User: The target is the DNA-directed RNA polymerase II subunit from an unclassified member of the Caudoviricetes, possibly one domain of it, and the binder is a nanobody. Residues are numbered sequentially along each chain.
Target sequence: MTEQKRKEIRRLEKLHGVKVGERIRLRIQSTLRDEEVDSDGVHEIRGKVYQVYERFVVIKTSFGTHPSYFWSDFEKWRVV
Starting nanobody: EVQLVESGGGLVQAGGSLRLSCVASGIIISRYSMAWYRQPPGNERDWVATIMGDETGYADSVKGRFTVSRDNAKNTLYLQMNSLEPEDTATYYCWDNHNNIWGQGTLVTVSS

Predicted structure:
Amino acid sequence: MTEQKRKEIRRLEKLHGVKVGERIRLRIQSTLRDEEVDSDGVHEIRGKVYQVYERFVVIKTSFGTHPSYFWSDFEKWRVV
Amino acid sequence: EVQLVESGGGLVQAGGSLRLSCVASGIIISRYSMAWYRQPPGNERDWVATIMGDETGYADSVKGRFTVSRDNAKNTLYLQMNSLEPEDTATYYCWDNHNNIWGQGTLVTVSS
Repeated sequence: MTEQKRKEIRRLEKLHGVKVGERIRLRIQSTLRDEEVDSDGVHEIRGKVYQVYERFVVIKTSFGTHPSYFWSDFEKWRVV
Repeated sequence: EVQLVESGGGLVQAGGSLRLSCVASGIIISRYSMAWYRQPPGNERDWVATIMGDETGYADSVKGRFTVSRDNAKNTLYLQMNSLEPEDTATYYCWDNHNNIWGQGTLVTVSS
């Protein structure tokens, strides 16, 4: 809302190569199980970049939910 | 093994306050991103708040009313909920992002 907040959002967008409102896809190989080999493991998230923070990003999914991810996980899973 | 146990849920009148706790074992919560999610009756689980280090983030629907925090000595995550509304009625879960571990949930019912 404030000018300072807008500058911080732009900084984070530039730092992580995203834009708030940008459509994204994540391809996640992420069913963790103790002793199993995950045979299909791939899960796809479609949505938009909702909120950006220094350490994490929040996505608004096409289902209307809002998962948060570390930037390292987001960058690993993002489909170009 | 990682376990998360939520508590503090209950029945509260609209405008009231409630503090939820999540006691963790098997991890040191100060090292990880921890989050609160909620599942309203008949709906999907949705994000409420995240804390990582000293940074916190909130869903727009709760911003200004809810505060996430933690007590590292007690290895406990908190959610302070103020100005509660009937729409806040849900089962609240804490979540360990790193290990993808959920607690069992604690029910919050806000009466009008």
Every structure and every binding verdict here is a prediction computed from a modelled interface, not a measurement. The first mutation is H98K, in CDR3. What does swapping histidine for lysine do?

Model: The variant is predicted to bind about as well as the start, so the start remains the current lead. Neither His98 nor Lys98 has a reliable modelled position against the target, so there are no contacts from which to explain the result.

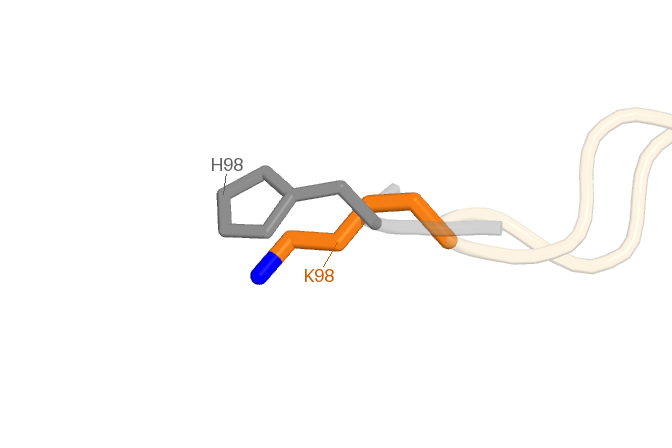
Close-up of H98K on the binder, with the old side chain in gray and the new one in orange; no target residue (blue) is close enough to be drawn. Throughout, dashed lines are the polar contacts of just the one model drawn; the discussion ignores those that don't recur across predictions.

User: Next door in CDR3, N97Q lengthens an amide side chain by one carbon. How does it fare on the starting design?

Model: It is predicted to improve binding and becomes the current lead. Asn97 had no dependable placement, whereas Gln97 lies against the target's Pro67 and Ser68, and its side chain hydrogen-bonds to the backbone of Ser68. The longer side chain probably helps the amide reach that strand edge while keeping its polarity.

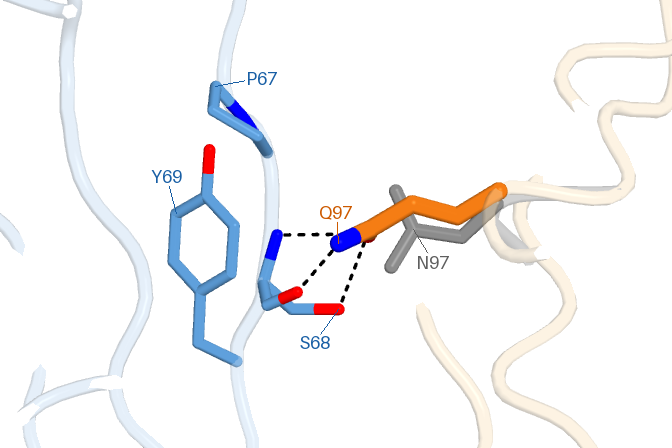
N97Q on the binder, with the old binder laid onto the new pose, near the target's Pro67, Ser68 and Tyr69.

User: Now CDR2. M52I replaces a flexible hydrophobic side chain with a branched one. Does the target notice?

Model: Yes: this variant ranks better and is the new current lead. Met52 touched the target's Phe56, Tyr69 and Phe70; Ile52 touches Arg55 and Phe56, and its backbone hydrogen-bonds to Arg55. Elsewhere, the binder's Asp46 gains a hydrogen bond to His66, and the backbone of Asp60 gains one to Tyr50. A compact hydrophobic residue seems to suit this aromatic patch, though the gains elsewhere may matter as much.

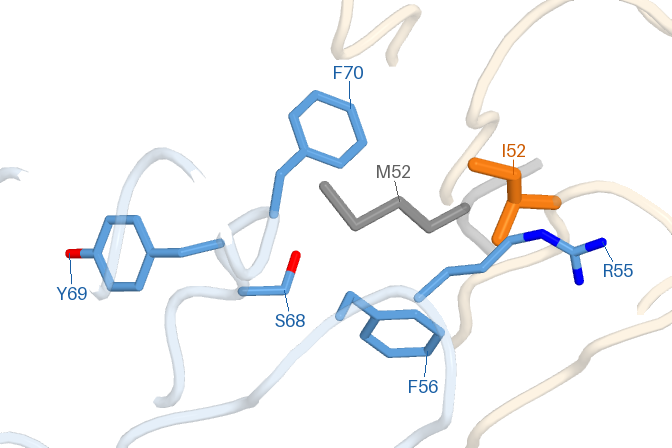
M52I on the binder, with the target's Arg55, Phe56, Ser68, Tyr69 and Phe70.

User: Back in CDR3, what about W95Y, one aromatic residue for another?

Model: Little change is expected, and the current lead stays. Trp95 only grazes the target's Ser68 in this model, and Tyr95 makes no lasting contact. With so little contact to begin with, the smaller aromatic side chain probably has little to lose.

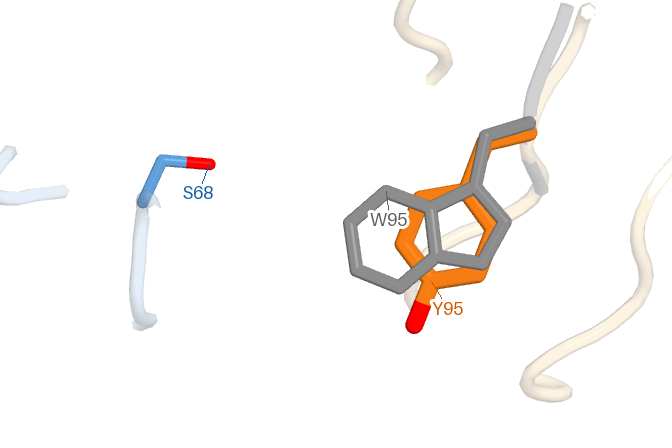
W95Y on the binder, beside the target's Ser68.

User: T56A trims a CDR2 side chain to a methyl group. Is that tolerated?

Model: It is expected to hurt, so Thr56 is kept. Thr56 lightly touches the target's Tyr53, and Ala56 lightly touches both Tyr53 and Phe56, so the local contacts don't explain the drop. Around it, Tyr37 and Trp47 of the binder gain contacts, while Ser33 loses Phe70 and Asp46 loses its hydrogen bond to the backbone of His66.

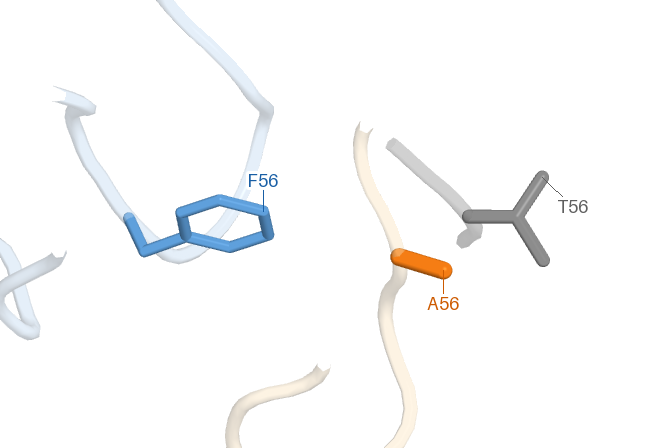
T56A on the binder, beside the target's Phe56.

User: H98K comes up again, this time with Gln97 and Ile52 in place. Does the new background matter?

Model: It appears to: the variant is predicted to improve binding and becomes the current lead. His98 rested on the target's Phe70, while Lys98 comes only loosely near Glu36. The modelled pose shifts, with Ile52 reaching Ser68, Trp47 meeting Tyr50 and Tyr37 hydrogen-bonding to the backbone of His66. A positive charge near an acidic residue is plausible chemistry, but the shift may account for much of the gain.

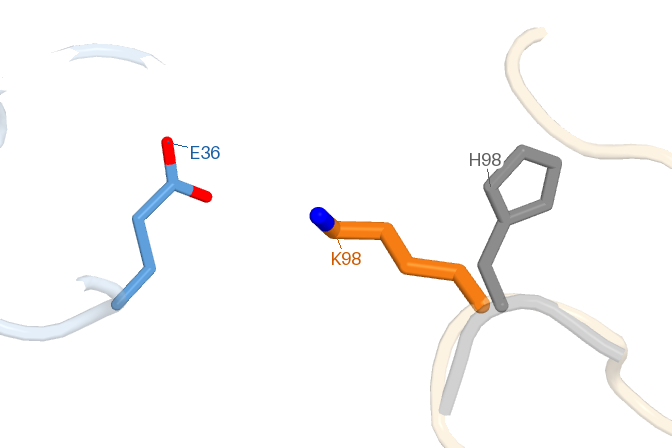
H98K on the binder, with the old binder laid onto the new pose, near the target's Glu36.

User: At position 56 again, T56V keeps the branched shape but gives up the hydroxyl. What happens?

Model: It is predicted to impair binding severely, and Thr56 stays. Both side chains lightly touch the target's Tyr53 and Phe56, so the difference lies elsewhere: the pose moves, Ile52 loses Tyr69, and Trp95 loses Thr65 and His66. Glu55 gains contacts with Tyr53 and Glu54, the latter an acidic neighbor. Why valine would trigger this is not clear from the contacts.

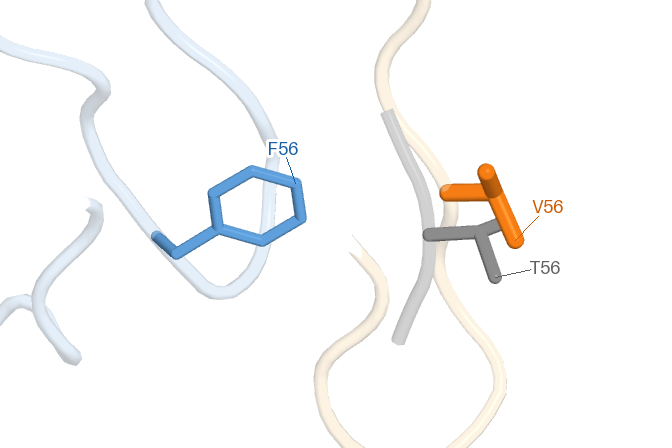
T56V on the binder, beside the target's Phe56.

User: G26A adds a methyl group at the start of CDR1. Does it register?

Model: Hardly; it ranks level with the current lead, which is unchanged. Neither Gly26 nor Ala26 holds a contact with the target. The binder's Tyr32 does pick up Tyr69 and Phe70, including a hydrogen bond to the backbone of Phe70, yet no predicted advantage follows.

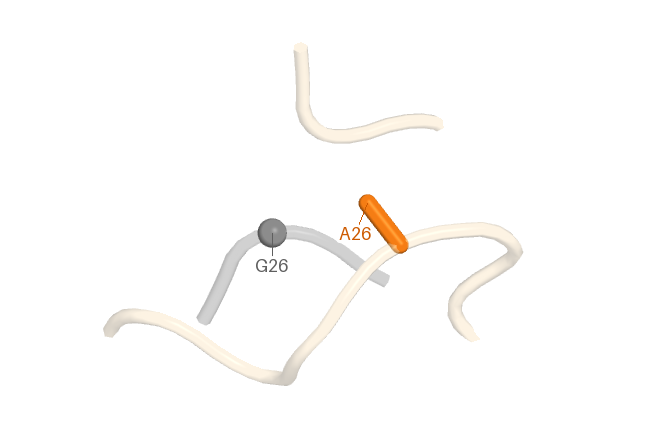
G26A on the binder, with no target residue close enough to be drawn.

User: Here is a CDR2 cluster: E55D/T56I/G57L/Y58F. How does the set do?

Model: This variant is expected to be a far weaker binder, and none of the four mutations is carried forward. Asp55 keeps the target's Phe56 but loses Arg55, which Glu55 had also touched. Leu57 gains firmer contact with Tyr53 and Phe56, while position 58 loses its backbone hydrogen bonds to Gln51 and Tyr53. Trp47 also leaves Tyr50 and Gln51 as the pose shifts. Losing those anchors probably outweighs leucine's added contact, but the set doesn't show which mutation is to blame.

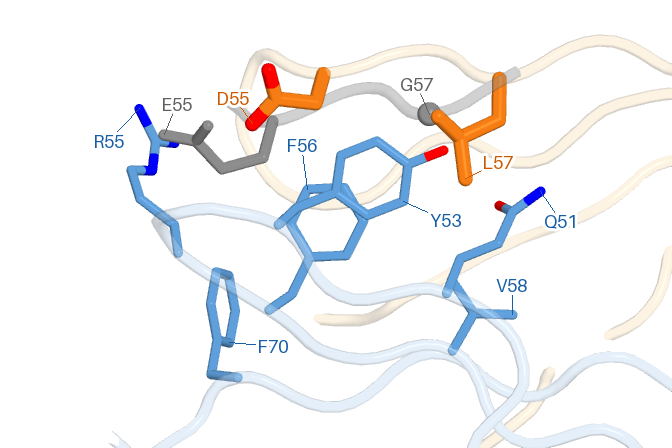
E55D and G57L on the binder, with the target's Gln51, Tyr53, Arg55, Phe56, Val58 and Phe70.

User: W95F tests the CDR3 tryptophan in the present pose. Is a smaller aromatic enough?

Model: No, by the prediction: it ranks far worse, and Trp95 stays. Trp95 now lies on the target's Thr65, His66 and Pro67, and Phe95 makes no steady contact. Ile52 also loses Ser68 and Tyr69 as the pose moves. Tryptophan's larger surface is likely needed here, which fits the indifference to W95Y when Trp95 was hardly engaged.

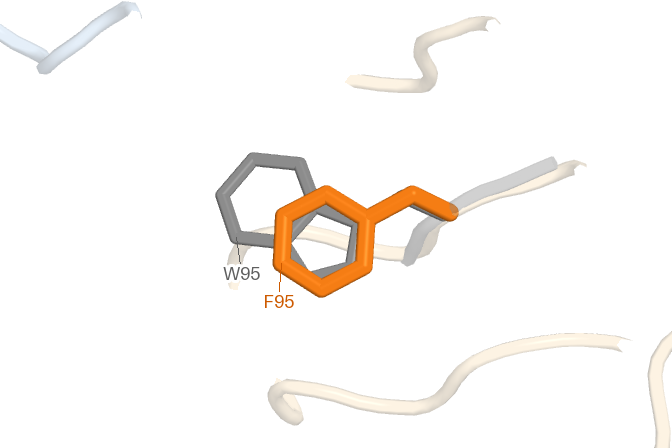
W95F on the binder, with the old binder laid onto the new pose and no target residue close enough to be drawn.

User: What about R31L/S33A/K98H/N100D, spread over CDR1 and CDR3?

Model: The set is predicted to make no real difference, so the current lead holds. Positions 31 and 100 make no steady contact before or after, and residue 33 only brushes the target's Ser68 either way. Lys98 gives up its loose approach to Glu36, while Thr50 gains a hydrogen bond to Ser68. Restoring His98 carries no visible penalty in this company, though the other mutations could be masking one.

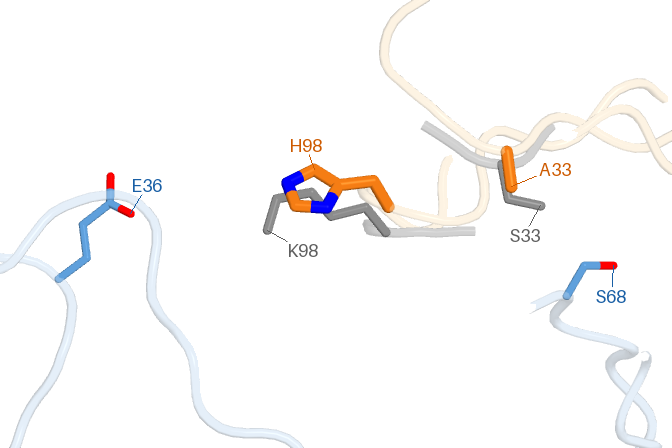
K98H and S33A on the binder, with the target's Glu36 and Ser68.

User: G53K puts a long, charged side chain where CDR2 has none. Can the interface take it?

Model: It is expected to hurt badly, and Gly53 is retained. Gly53 sits lightly by the target's Phe70, while Lys53 has no trustworthy modelled placement. The added length and charge are probably hard to accommodate here.

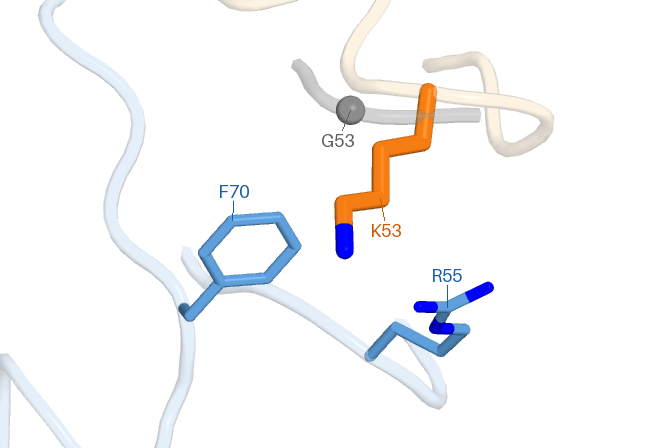
G53K on the binder, near the target's Arg55 and Phe70.

User: T50G goes the other way, removing a CDR2 side chain. Does that cost anything?

Model: On the contrary, it ranks better and becomes the current lead. Thr50 made only slight contact with the target's His66 and Ser68, and Gly50 makes none. Meanwhile the binder's Tyr37 gains contact with His66 and a hydrogen bond to it. Removing the side chain may leave room for that tyrosine.

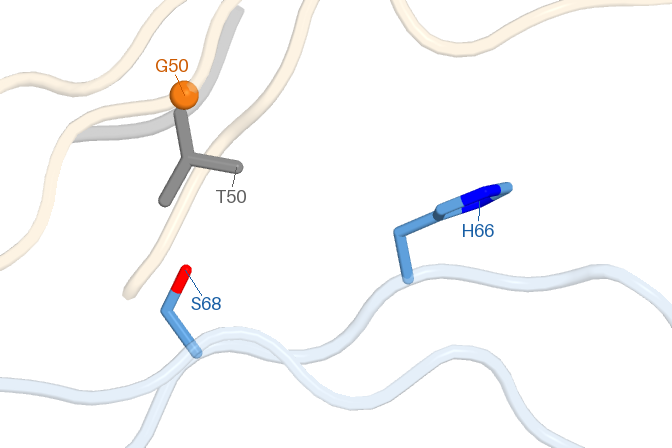
T50G on the binder, near the target's His66 and Ser68.

User: Now S33A/I52M/G53R/K98R, which includes a return to methionine at 52. What is predicted?

Model: A much weaker binder; all four mutations are dropped. Met52 covers the same target residues as Ile52, and Ala33 matches Ser33's faint touch on Ser68. Arg98 forms a salt bridge with Glu35, but Arg53 lies against Arg55, a residue of like charge, as well as Phe70. That repulsion may contribute, though the combination can't prove it.

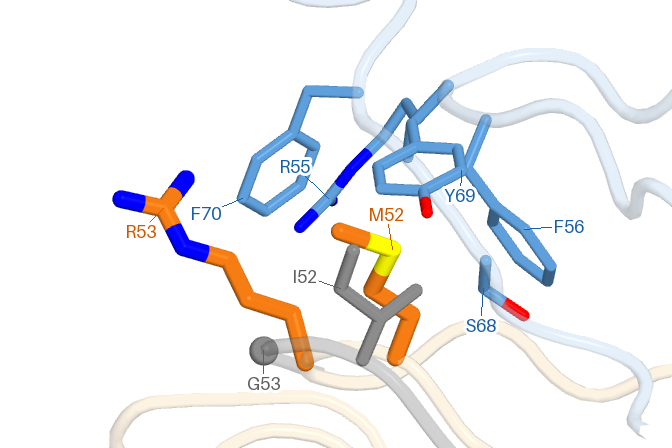
I52M and G53R on the binder, with the target's Arg55, Phe56, Ser68, Tyr69 and Phe70.

User: G57Y places an aromatic ring in CDR2, facing an aromatic part of the target. Does it pay?

Model: It is predicted to impair binding heavily, so Gly57 remains. The glycine lightly touches the target's Tyr53 and Phe56, whereas Tyr57 has no settled modelled position. The likely problem is bulk in a tight spot, despite the aromatic neighbors.

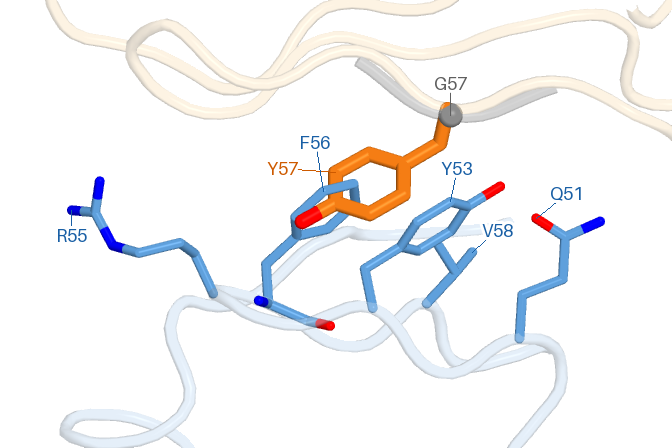
G57Y on the binder, laid onto the earlier design's pose, with the target's Gln51, Tyr53, Arg55, Phe56 and Val58.

User: G26A/Y32R/S33A/T56I combines three CDR1 mutations with one in CDR2. Where does it land?

Model: It is expected to be a stronger binder, and all four mutations join the current lead. Positions 26 and 32 make no steady contact before or after, Ala33 still skims the target's Ser68, and Ile56 touches Tyr53 and Phe56 as lightly as Thr56 did. These contacts don't explain the gain, and no single mutation can claim it.

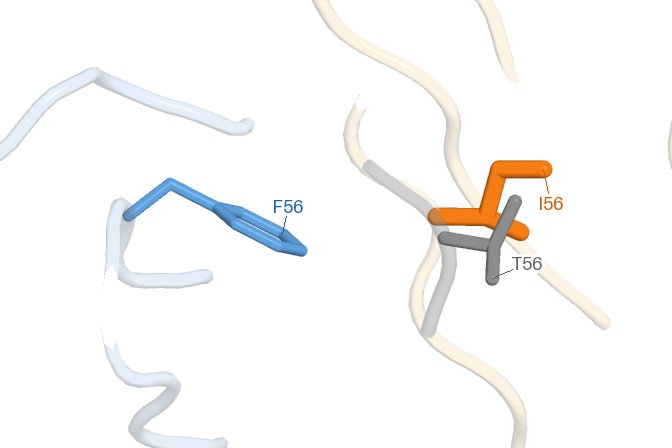
T56I on the binder, beside the target's Phe56.

User: With Ile56 in place, G57W tries the largest aromatic side chain at 57. How does it rank?

Model: Far worse, so Gly57 stays once more. Trp57 spreads over the target's Tyr53, Phe56, Val58 and Ser68, a real increase in local contact. But Tyr37 loses its contact and hydrogen bond with His66, and Trp47 loses Val58. The bulky ring probably gains its surface at the expense of better-placed neighbors.

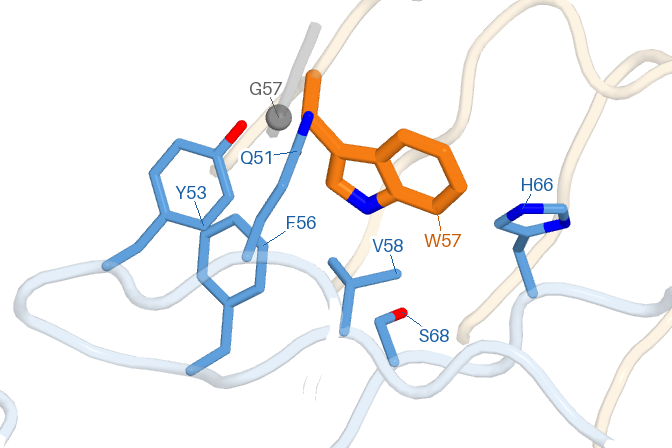
G57W on the binder, with the target's Gln51, Tyr53, Phe56, Val58, His66 and Ser68.

User: And N100L, polar to hydrophobic in CDR3?

Model: It is predicted to leave binding about where it was, so Asn100 is kept. Asn100 just reaches the target's Thr65, and Leu100 makes no steady contact. So slight a contact probably contributes little.

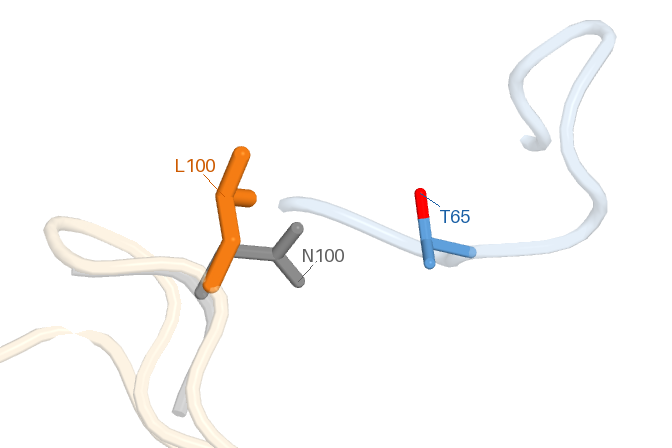
N100L on the binder, beside the target's Thr65.

User: Which design stands at the end, and how does it compare with the start?

Model: The lead from G26A/Y32R/S33A/T56I is the overall best. It also carries N97Q, M52I, H98K and T50G, and is predicted to bind far better than the start.
Final nanobody: EVQLVESGGGLVQAGGSLRLSCVASAIIISRRAMAWYRQPPGNERDWVAGIIGDEIGYADSVKGRFTVSRDNAKNTLYLQMNSLEPEDTATYYCWDQKNNIWGQGTLVTVSS

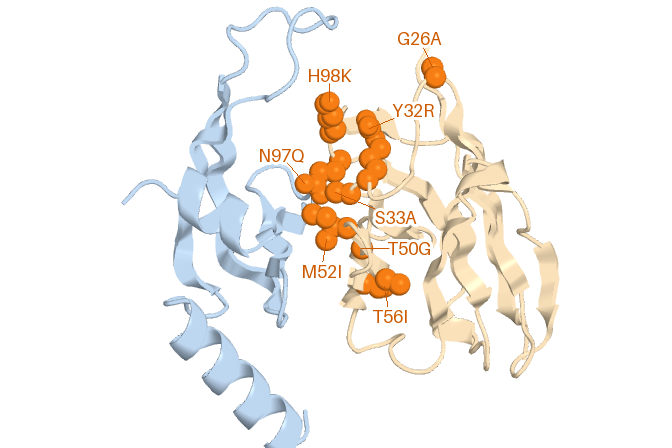
The whole final complex, with the target in pale blue, the binder in pale orange and the side chains that differ from the start as orange spheres.

User: So what does this target want from a binder?

Model: The predictions favor a broad aromatic and hydrophobic surface, framed by a few polar and charged contacts. Trp95 covers the target's Thr65, His66 and Pro67, and phenylalanine is a poor substitute once that contact has formed. Trp47 lies across Tyr50, Gln51, Val58 and His66. Ile52 fills the patch of Phe56, Ser68, Tyr69 and Phe70; it beats methionine in the one direct comparison.

Polar groups work at the edges. Gln97 hydrogen-bonds to the backbone of Ser68, Tyr37 bonds to His66, and the backbone of residue 58 bonds to Gln51 and Tyr53. For charge, Asp60 pairs with Lys5 and Lys98 with Glu35, while Glu55 lies against Arg55 and Phe56. Lysine at 98 depends on context: it helps in one background, not in the start, and reverting it within a set costs nothing visible.

In CDR2, small is safer. Glycine at 50 is favored, and glycine at 57 outranks tyrosine and tryptophan. Gly53 is better left alone: lysine is predicted to hurt badly, and arginine appears in a failing set, close to the target's Arg55. Position 56 is touchy: alanine and valine rank worse than threonine, while isoleucine appears in one favorable set and one unfavorable one, so its own effect is unsettled. Above all, added contact at one residue is a poor bargain if it dislodges Trp47, Tyr37 or Trp95.